Designing a nanobody against an anti-sigma factor antagonist

The target is an anti-sigma factor antagonist from Pseudomonadota, possibly one domain of a larger protein: MAFSTIVEMNGREAWITLDGELDAGVAGEFRQAIEQVAQHKPEKLVLFASKLQFMASAGLRVLVFAKQHMGREVSIHVVGASGPVLNTLLMSGFDQSVYLQESYP

The starting design is a nanobody: QVQLVESGGGLVQPGGSLRLSCAASGFAFEFFDMYWVRQAPGKGPEWLSHMDAYDGSTKYTDSVKGRFTISRDNAKNTLYLQMNSLKPDDTAVYYCVAELGLNGPNYYWGQGTQVTVSS

Structure prediction before any mutation:
């Protein structure tokens, strides 16, 4: 399955672009991207999800990891999630834990 | 909608034990941190125990450490508090609390269950 991440530090913000289908087989790549940006101790994590077509429960587990690993003070934004990905976030209650936005800033 | 329903409270003699349950619904229980909080008459809330959603690690306040055990069963969407060696000072309403928050704590509280420790 096709999945990729692009990692970019933009000042005190960590940007990760998620592209493709995030299933259990590739969740490790997403986790590694989180670990990479966490080293810089950002104030904000921005996940660009406009090209993310699918997210399995393993992707939600990486969001739990990010929340725990980076700390409560780091805001997490999910930008451009739609379709099945948005529904998964809403039905799981993650809309209570991250900022869901159509665009960024 | 998020719902948390506690049960298992009651009247117990000093030295006794109780097991509280909290049935969760309306959210994906396994992904969120959970707490037990109690409030005794005339006192503020005391945050007793924490269960981390990621690794399952637990924390306790000193007043209950060694006597109380938090656990969760994700298949049943249920949080537990095992309370042993109960003392009259443990008399309180006990609340199950879920942390879902948007960029800061946002806590959802159950209705509470009364525990009374008295001879």
């Amino acid at each position: 399955m096709a999945f990729s991440t692009i990692v970019e530090m933009n000042g005190r913000e960590a940007w990760i672009t998620l592209d493709g289908e995030l299933d259990a087989g590739v969740a490790g790549e997403f986790r590694q991207a989180i670990e990479q940006v966490a080293q810089h101790k950002p104030e904000k994590l921005v996940l660009f999800a406009s090209k993310l077509q699918f997210m399995a429960s393993a992707g939600l587990r990486v969001l739990v990891f990010a929340k725990q690993h980076m700390g409560r003070e780091v805001s997490i934004h999910v930008v451009g999630a739609s379709g099945p990905v948005l529904n998964t976030l809403l039905m799981s209650g993650f809309d209570q834990s991250v900022y869901l936005q159509e665009s960024y800033p | 909608q998020v719902q948390l329903v506690e049960s298992g409270g009651g009247l117990v003699q000093p030295g006794g034990s109780l097991r509280l349950s909290c049935a969760a619904s309306g959210f994906a229980f396994e992904f969120f941190d959970m707490y037990w909080v109690r409030q005794a008459p005339g006192k503020g809330p005391e945050w007793l125990s924490h269960m981390d959603a990621y690794d399952g690690s637990t924390k306790y306040t000193d007043s209950v450490k060694g006597r109380f055990t938090i656990s969760r069963d994700n298949a049943k969407n249920t949080l537990y508090l095992q309370m042993n060696s109960l003392k009259p000072d443990d008399t309180a309403v006990y609340y199950c609390v879920a942390e879902l928050g948007l960029n800061g704590p946002n806590y959802y509280w159950g209705q509470g269950t009364q525990v009374t420790v008295s001879s």

The site combines a greasy helical patch on the target (Leu60, Val64, Phe65, Phe94), a polar stretch from Ser92 to Ser97, and nearby strands, with Arg61 and Arg72 supplying positive charge. The binder meets it with all three loops, CDR1, CDR2 and CDR3. Numbering is sequential along each chain rather than by an antibody scheme.

Every structure and binding outcome here is computed by a model, and none is measured. Each trial edits the working design, meaning the best so far, and is compared with it.

Trial 1 makes F27L, A28G and Y54F. In CDR1, Phe27 grazes the target's Ser92, while Ala28 rests on it and shares a backbone hydrogen bond. In CDR2, Tyr54 lies against the target's Val64, Phe65 and Gln68 and hydrogen bonds to its Arg31. The variant's predicted affinity comes out behind the working design's. No reliable pose emerges, so contacts cannot say why.

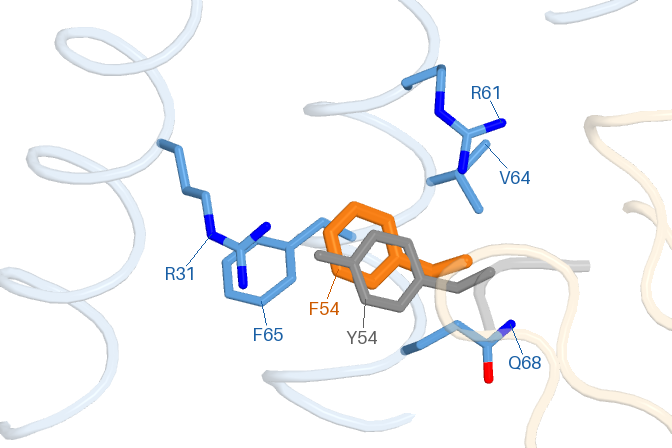
Y54F beside the target's Arg31, Val64, Phe65 and Gln68, with the old side chain gray, the new one orange and target residues blue. Throughout, dashed lines are the polar contacts of just the one model drawn; some don't hold up in repeat predictions, and the text doesn't count them.

Trial 2 combines Y54M with G101S and Y107Q in CDR3. Tyr54 covers the helical patch, Gly101 makes backbone hydrogen bonds with the target's Gln96 and Ser97, and Tyr107 brushes its Arg72. The model estimates that these edits diminish binding. The pose is uncertain, but flexible methionine may cover the helix less well than a ring.

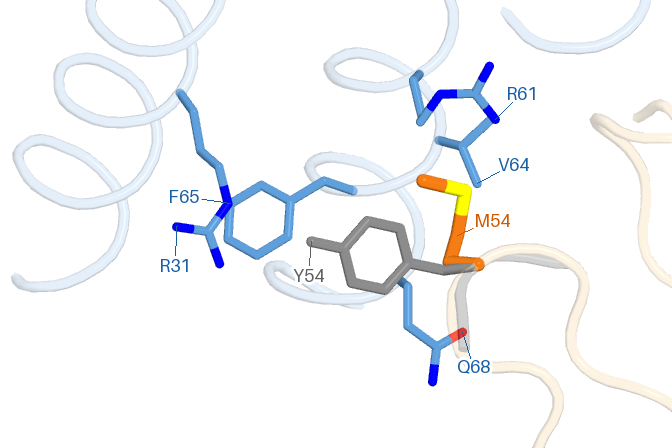
Y54M laid onto the earlier pose, near the target's Val64, Phe65 and Gln68.

Trial 3 tries A28G and Y54F, at the same Ser92 and helix contacts, with L102F. Leu102 of CDR3 lies along the target's Gln96 to Tyr99 and bonds to the Gln96 backbone. The bottom line is improved predicted binding, and all three edits enter the working design.

Gly28 keeps its backbone bond, and Phe54 keeps its packing while giving up the Arg31 bond. Phe102 takes a new seat against the target's Val64, Lys67, Phe94 and Ser97, and the binder's Phe31 additionally reaches the target's Ser57. A larger ring on greasy surface plausibly helps, although nothing isolates it. Since trial 1 shares A28G and Y54F, the difference lies in gaining Phe102, keeping Phe27, or both.

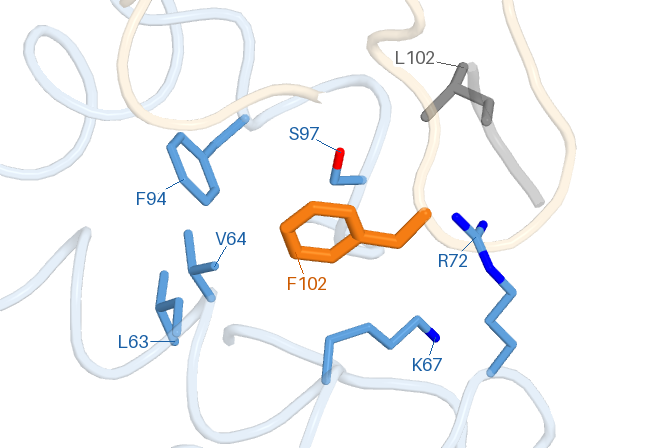
L102F among the target's Val64, Lys67, Phe94 and Ser97, with the old binder laid onto the new pose.

Trial 4 makes F27L, F54Y and F102Y. Phe27 skims the target's Met91 and Ser92, Phe54 covers the helix, and Phe102 sits by Val64 and Phe94. These edits are predicted to make the binder far less potent at binding than the working design.

Leu27 still only skims, and Tyr54 regains the Arg31 bond, but Tyr102 moves to the target's Ser97, Val98 and Tyr99. The binder loses the salt bridge from its Glu30 to the target's Arg61, and its own Arg72 approaches that like charge. Perhaps the hydroxyl at 102 suits the greasy seat poorly and shifts the interface.

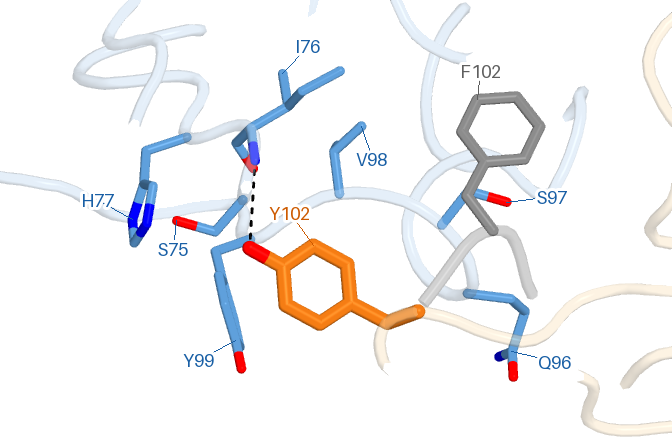
F102Y near the target's Ser97, Val98 and Tyr99.

Trial 5 brings F54Y, E99N and F102L. Both phenylalanines touch the target's Val64, and Glu99 of CDR3 forms a salt bridge with its Arg72. The prediction is that the edits make the design bind worse. Tyr54 packs as before, neutral Asn99 finds no lasting partner, and Leu102 touches the target's Lys67, Ile76 and Ser97 but misses Val64 and Phe94. The lost charge and the lost ring could each contribute.

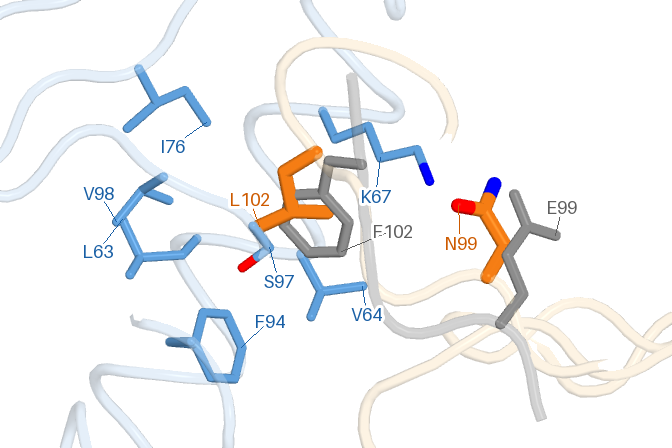
F102L and E99N, with the target's Val64, Lys67, Ile76, Phe94 and Ser97.

Trial 6 makes F27S, F32Y and G101R. Phe27 lightly touches the target's Met91 and Ser92, Phe32 of CDR1 leans on its Phe94, and Gly101 passes close to its Arg72, Gln96 and Ser97. Predicted affinity comes out far behind, with no trustworthy pose. One possible cause is that Arg101 brings bulk and positive charge toward a target arginine.

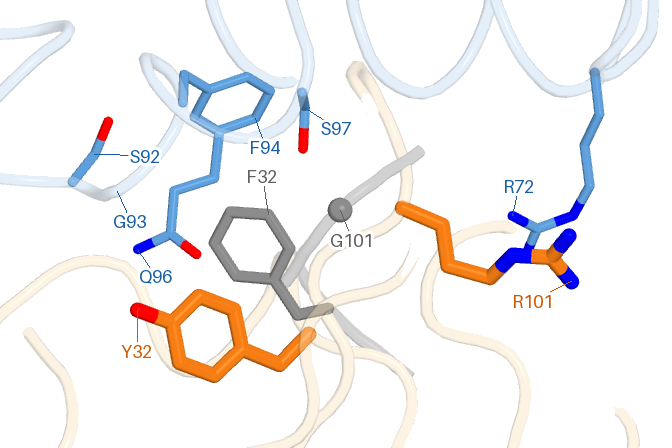
G101R and F32Y laid onto the earlier pose, near the target's Arg72, Phe94, Gln96 and Ser97.

Trial 7 pairs F31M with F54W. Phe31 of CDR1 nestles among the target's Ser57, Leu60, Arg61, Val64 and Phe94, and Phe54 lies further along that helix. The model estimates greatly diminished binding and cannot place the binder with confidence. Both replacements are hydrophobic, which suggests that shape matters as well as greasiness.

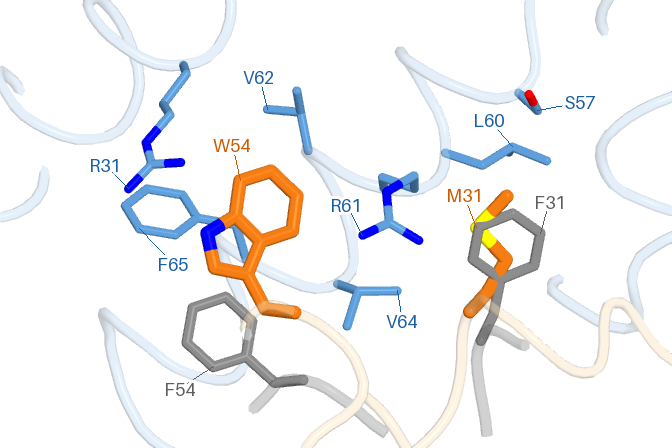
F31M and F54W along the target's Leu60, Arg61, Val64 and Phe65.

Trial 8 changes CDR1 with G28S, E30S and F32Y. These residues provide, respectively, the backbone bond to the target's Ser92, the salt bridge to its Arg61 and packing on its Phe94. The upshot is much poorer predicted binding, without a dependable pose. Serine cannot replace the charge of Glu30, and Tyr32 may put a hydroxyl where it is unwelcome.

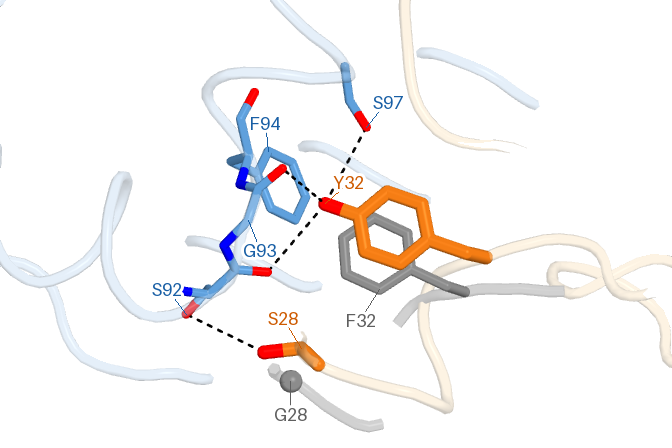
F32Y and G28S near the target's Ser92, Gly93 and Phe94.

Trial 9 makes F31T, L100F and N106G. Phe31 fills the helical patch. In CDR3, Leu100 rests on the target's Gln96 with a backbone bond to Ser97, and Asn106 hydrogen bonds to Gln96. The variant is expected to be a far less potent binder. Its placement is unresolved, but threonine is probably too small to stand in for Phe31, and glycine has no side chain to offer Gln96.

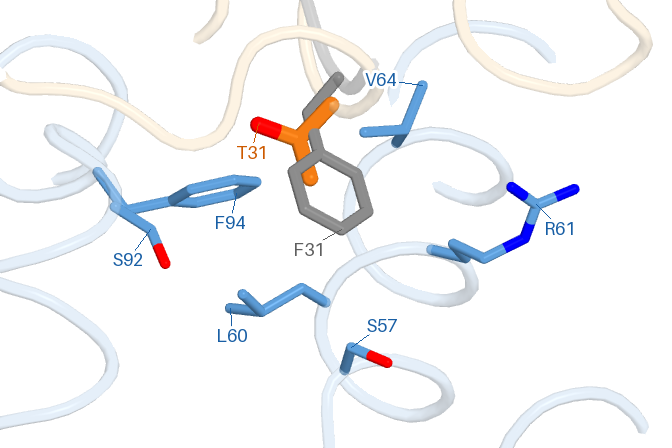
F31T facing the target's Leu60, Arg61, Val64 and Phe94.

Trial 10 pairs G28I with F32Y, where Gly28 bonds to the target's Ser92 and Phe32 meets its Phe94. The model has these edits making the design bind much worse, and offers no firm pose. Branched isoleucine may crowd the backbone contact. F32Y has now featured in several steep predicted losses, though never alone.

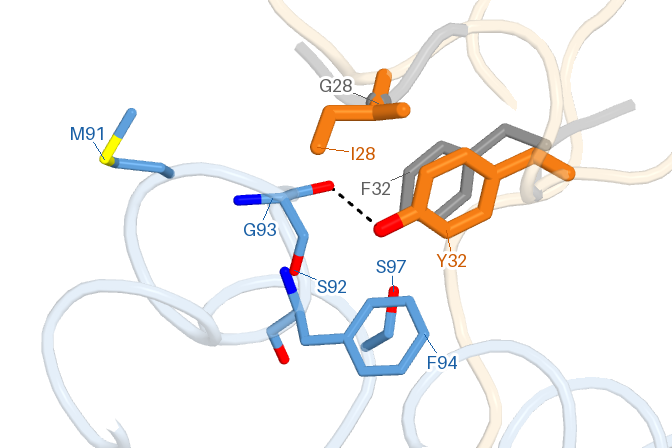
F32Y and G28I beside the target's Met91, Ser92 and Phe94.

Trial 11 makes G28S, L100F and N106D. Gly28 holds the target's Ser92, while Leu100 and Asn106 both engage its Gln96. Computed affinity comes out behind the working design's.

Ser28 keeps the backbone bond, so a small side chain seems to fit. Phe100 still touches Gln96 but loses the bond to Ser97, Asp106 has no steady partner, and the binder's Tyr108 also lets go of Gln96. New target contacts from Gly101 and Phe102 apparently do not make up for this frayed network.

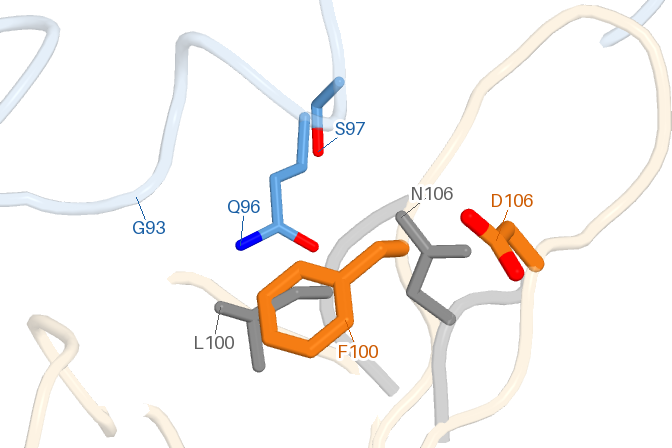
L100F and N106D near the target's Gly93, Gln96 and Ser97.

Trial 12 combines E30Y, D52N and F102D. Glu30 pairs with the target's Arg61, Asp52 of CDR2 just reaches its Gln68, and Phe102 sits against its Val64 and Phe94. The model estimates sharply diminished binding and settles on no pose. Removing a salt bridge and putting a charge into a greasy seat are both plausible costs.

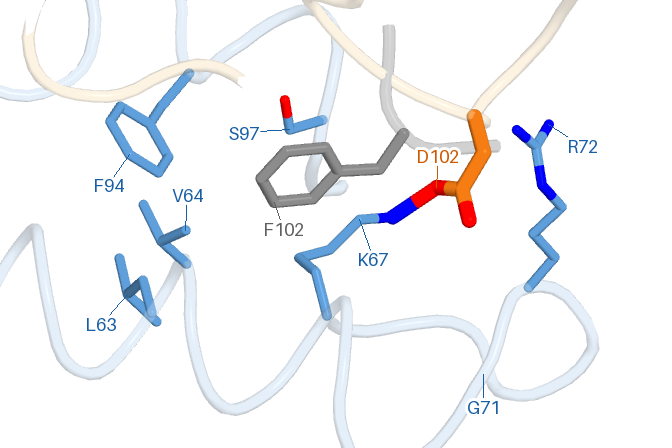
F102D among the target's Leu63, Val64, Lys67 and Phe94.

Trial 13 makes F31I, D52T and N106Q. Phe31 occupies the helical patch, Asp52 grazes the target's Gln68, and Asn106 bonds to its Gln96. The net result is far poorer predicted binding, with the pose in doubt. Like methionine and threonine, isoleucine may lack the broad, flat face that position 31 seems to need.

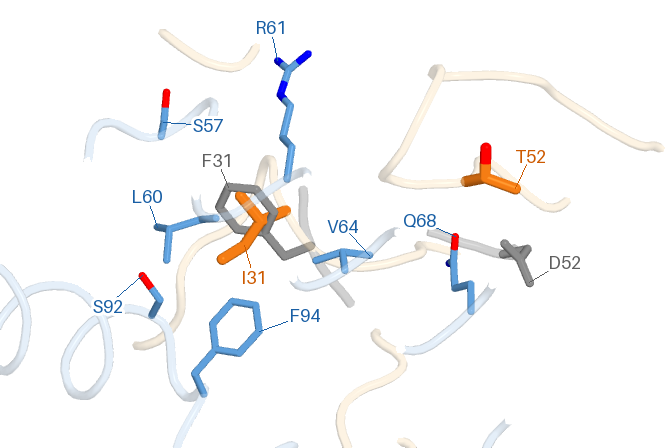
F31I and D52T with the target's Leu60, Val64, Gln68 and Phe94.

Trial 14 pairs F27Y with E99D. Phe27 skims the target's Met91 and Ser92, and Glu99 bridges to its Arg72. The edits are predicted to make the binder far more potent at binding, and both join the working design.

Tyr27 still only skims, and Asp99 keeps the salt bridge. Elsewhere, Leu100 gains the target's Gly93, Gly101 makes a backbone bond to its Arg72, and Phe102 reaches its Leu63, while Tyr108 loses its packing on Gln96. The shorter acid may draw CDR3 closer, but the edited residues' own contacts do not explain the gain, and neither edit is tested alone.

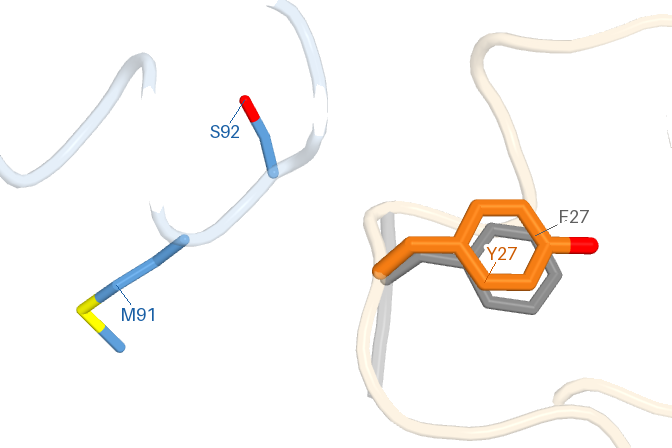
F27Y beside the target's Met91 and Ser92.

Trial 15 makes L100Q and F102T. Leu100 lies on the target's Gly93 and Gln96, and Phe102 is surrounded by its Leu63, Val64, Lys67, Phe94, Ser97 and Val98. The model predicts much worse binding and finds no convincing pose. Both edits make CDR3 more polar, probably sacrificing buried hydrophobic surface.

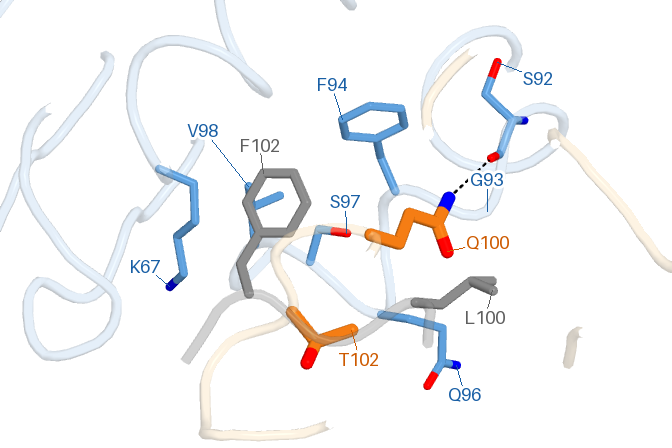
F102T and L100Q near the target's Gly93, Phe94, Gln96 and Val98.

Trial 16 combines F54N, L100N and F102M. Phe54 covers the target's Val64, Phe65 and Gln68, Leu100 its Gly93 and Gln96, and Phe102 the seat by its Leu63. Predicted affinity comes out far behind, again without a reliable pose. Asparagines offer little greasy surface, and methionine may not fill the space as a ring does.

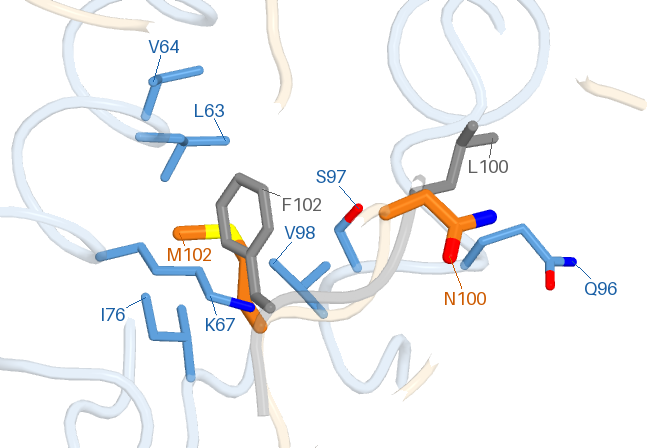
F102M and L100N near the target's Leu63, Val64, Gln96 and Ser97.

Trial 17 makes Y27V and D52P. Tyr27 only brushes the target's Met91 and Ser92, and Asp52 its Gln68. The model estimates greatly diminished binding and leaves the pose undetermined. Such light contacts do not explain the loss, so these residues may instead support the shapes of their loops.

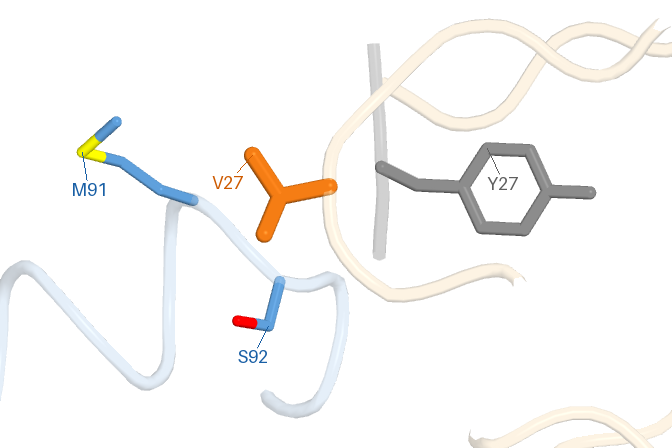
Y27V beside the target's Met91 and Ser92.

The best design overall comes from trial 14, carries F27Y, A28G, Y54F, E99D and L102F, and is predicted to bind far better than the start, with a confidently modelled interface: QVQLVESGGGLVQPGGSLRLSCAASGYGFEFFDMYWVRQAPGKGPEWLSHMDAFDGSTKYTDSVKGRFTISRDNAKNTLYLQMNSLKPDDTAVYYCVADLGFNGPNYYWGQGTQVTVSS

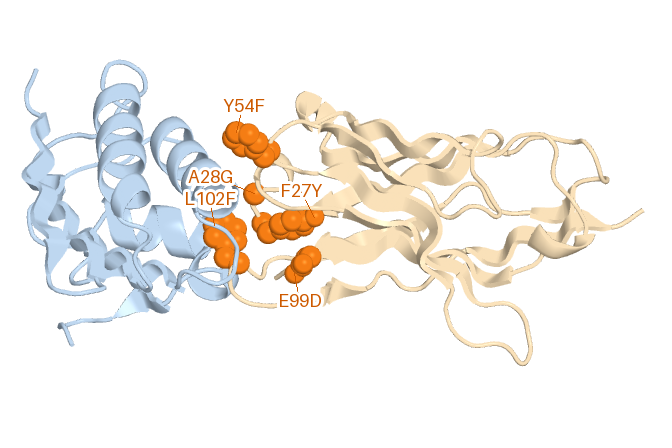
The final complex, with the target pale blue, the binder pale orange and side chains that differ from the start as orange spheres.

Because edits always come in groups, preferences at single positions are inferences. The predictions favor phenylalanine at binder positions 31, 32, 54 and 102, covering the target's Leu60, Leu63, Val64, Phe65 and Phe94. They favor acids facing its arginines, with Glu30 at Arg61 and Asp99 at Arg72. Along the target's Ser92 to Ser97, they favor a small residue at binder position 28, leucine at 100, and hydrogen bonds from Asn106 and Tyr108 to Gln96, with glycine kept at 101.

The predictions disfavor smaller or more polar replacements for the phenylalanines, loss of either acid, and bulk at 28 or 101. Even light contacts call for care, since every variant that gives up the ring at 27 or the aspartate at 52 is predicted to bind worse.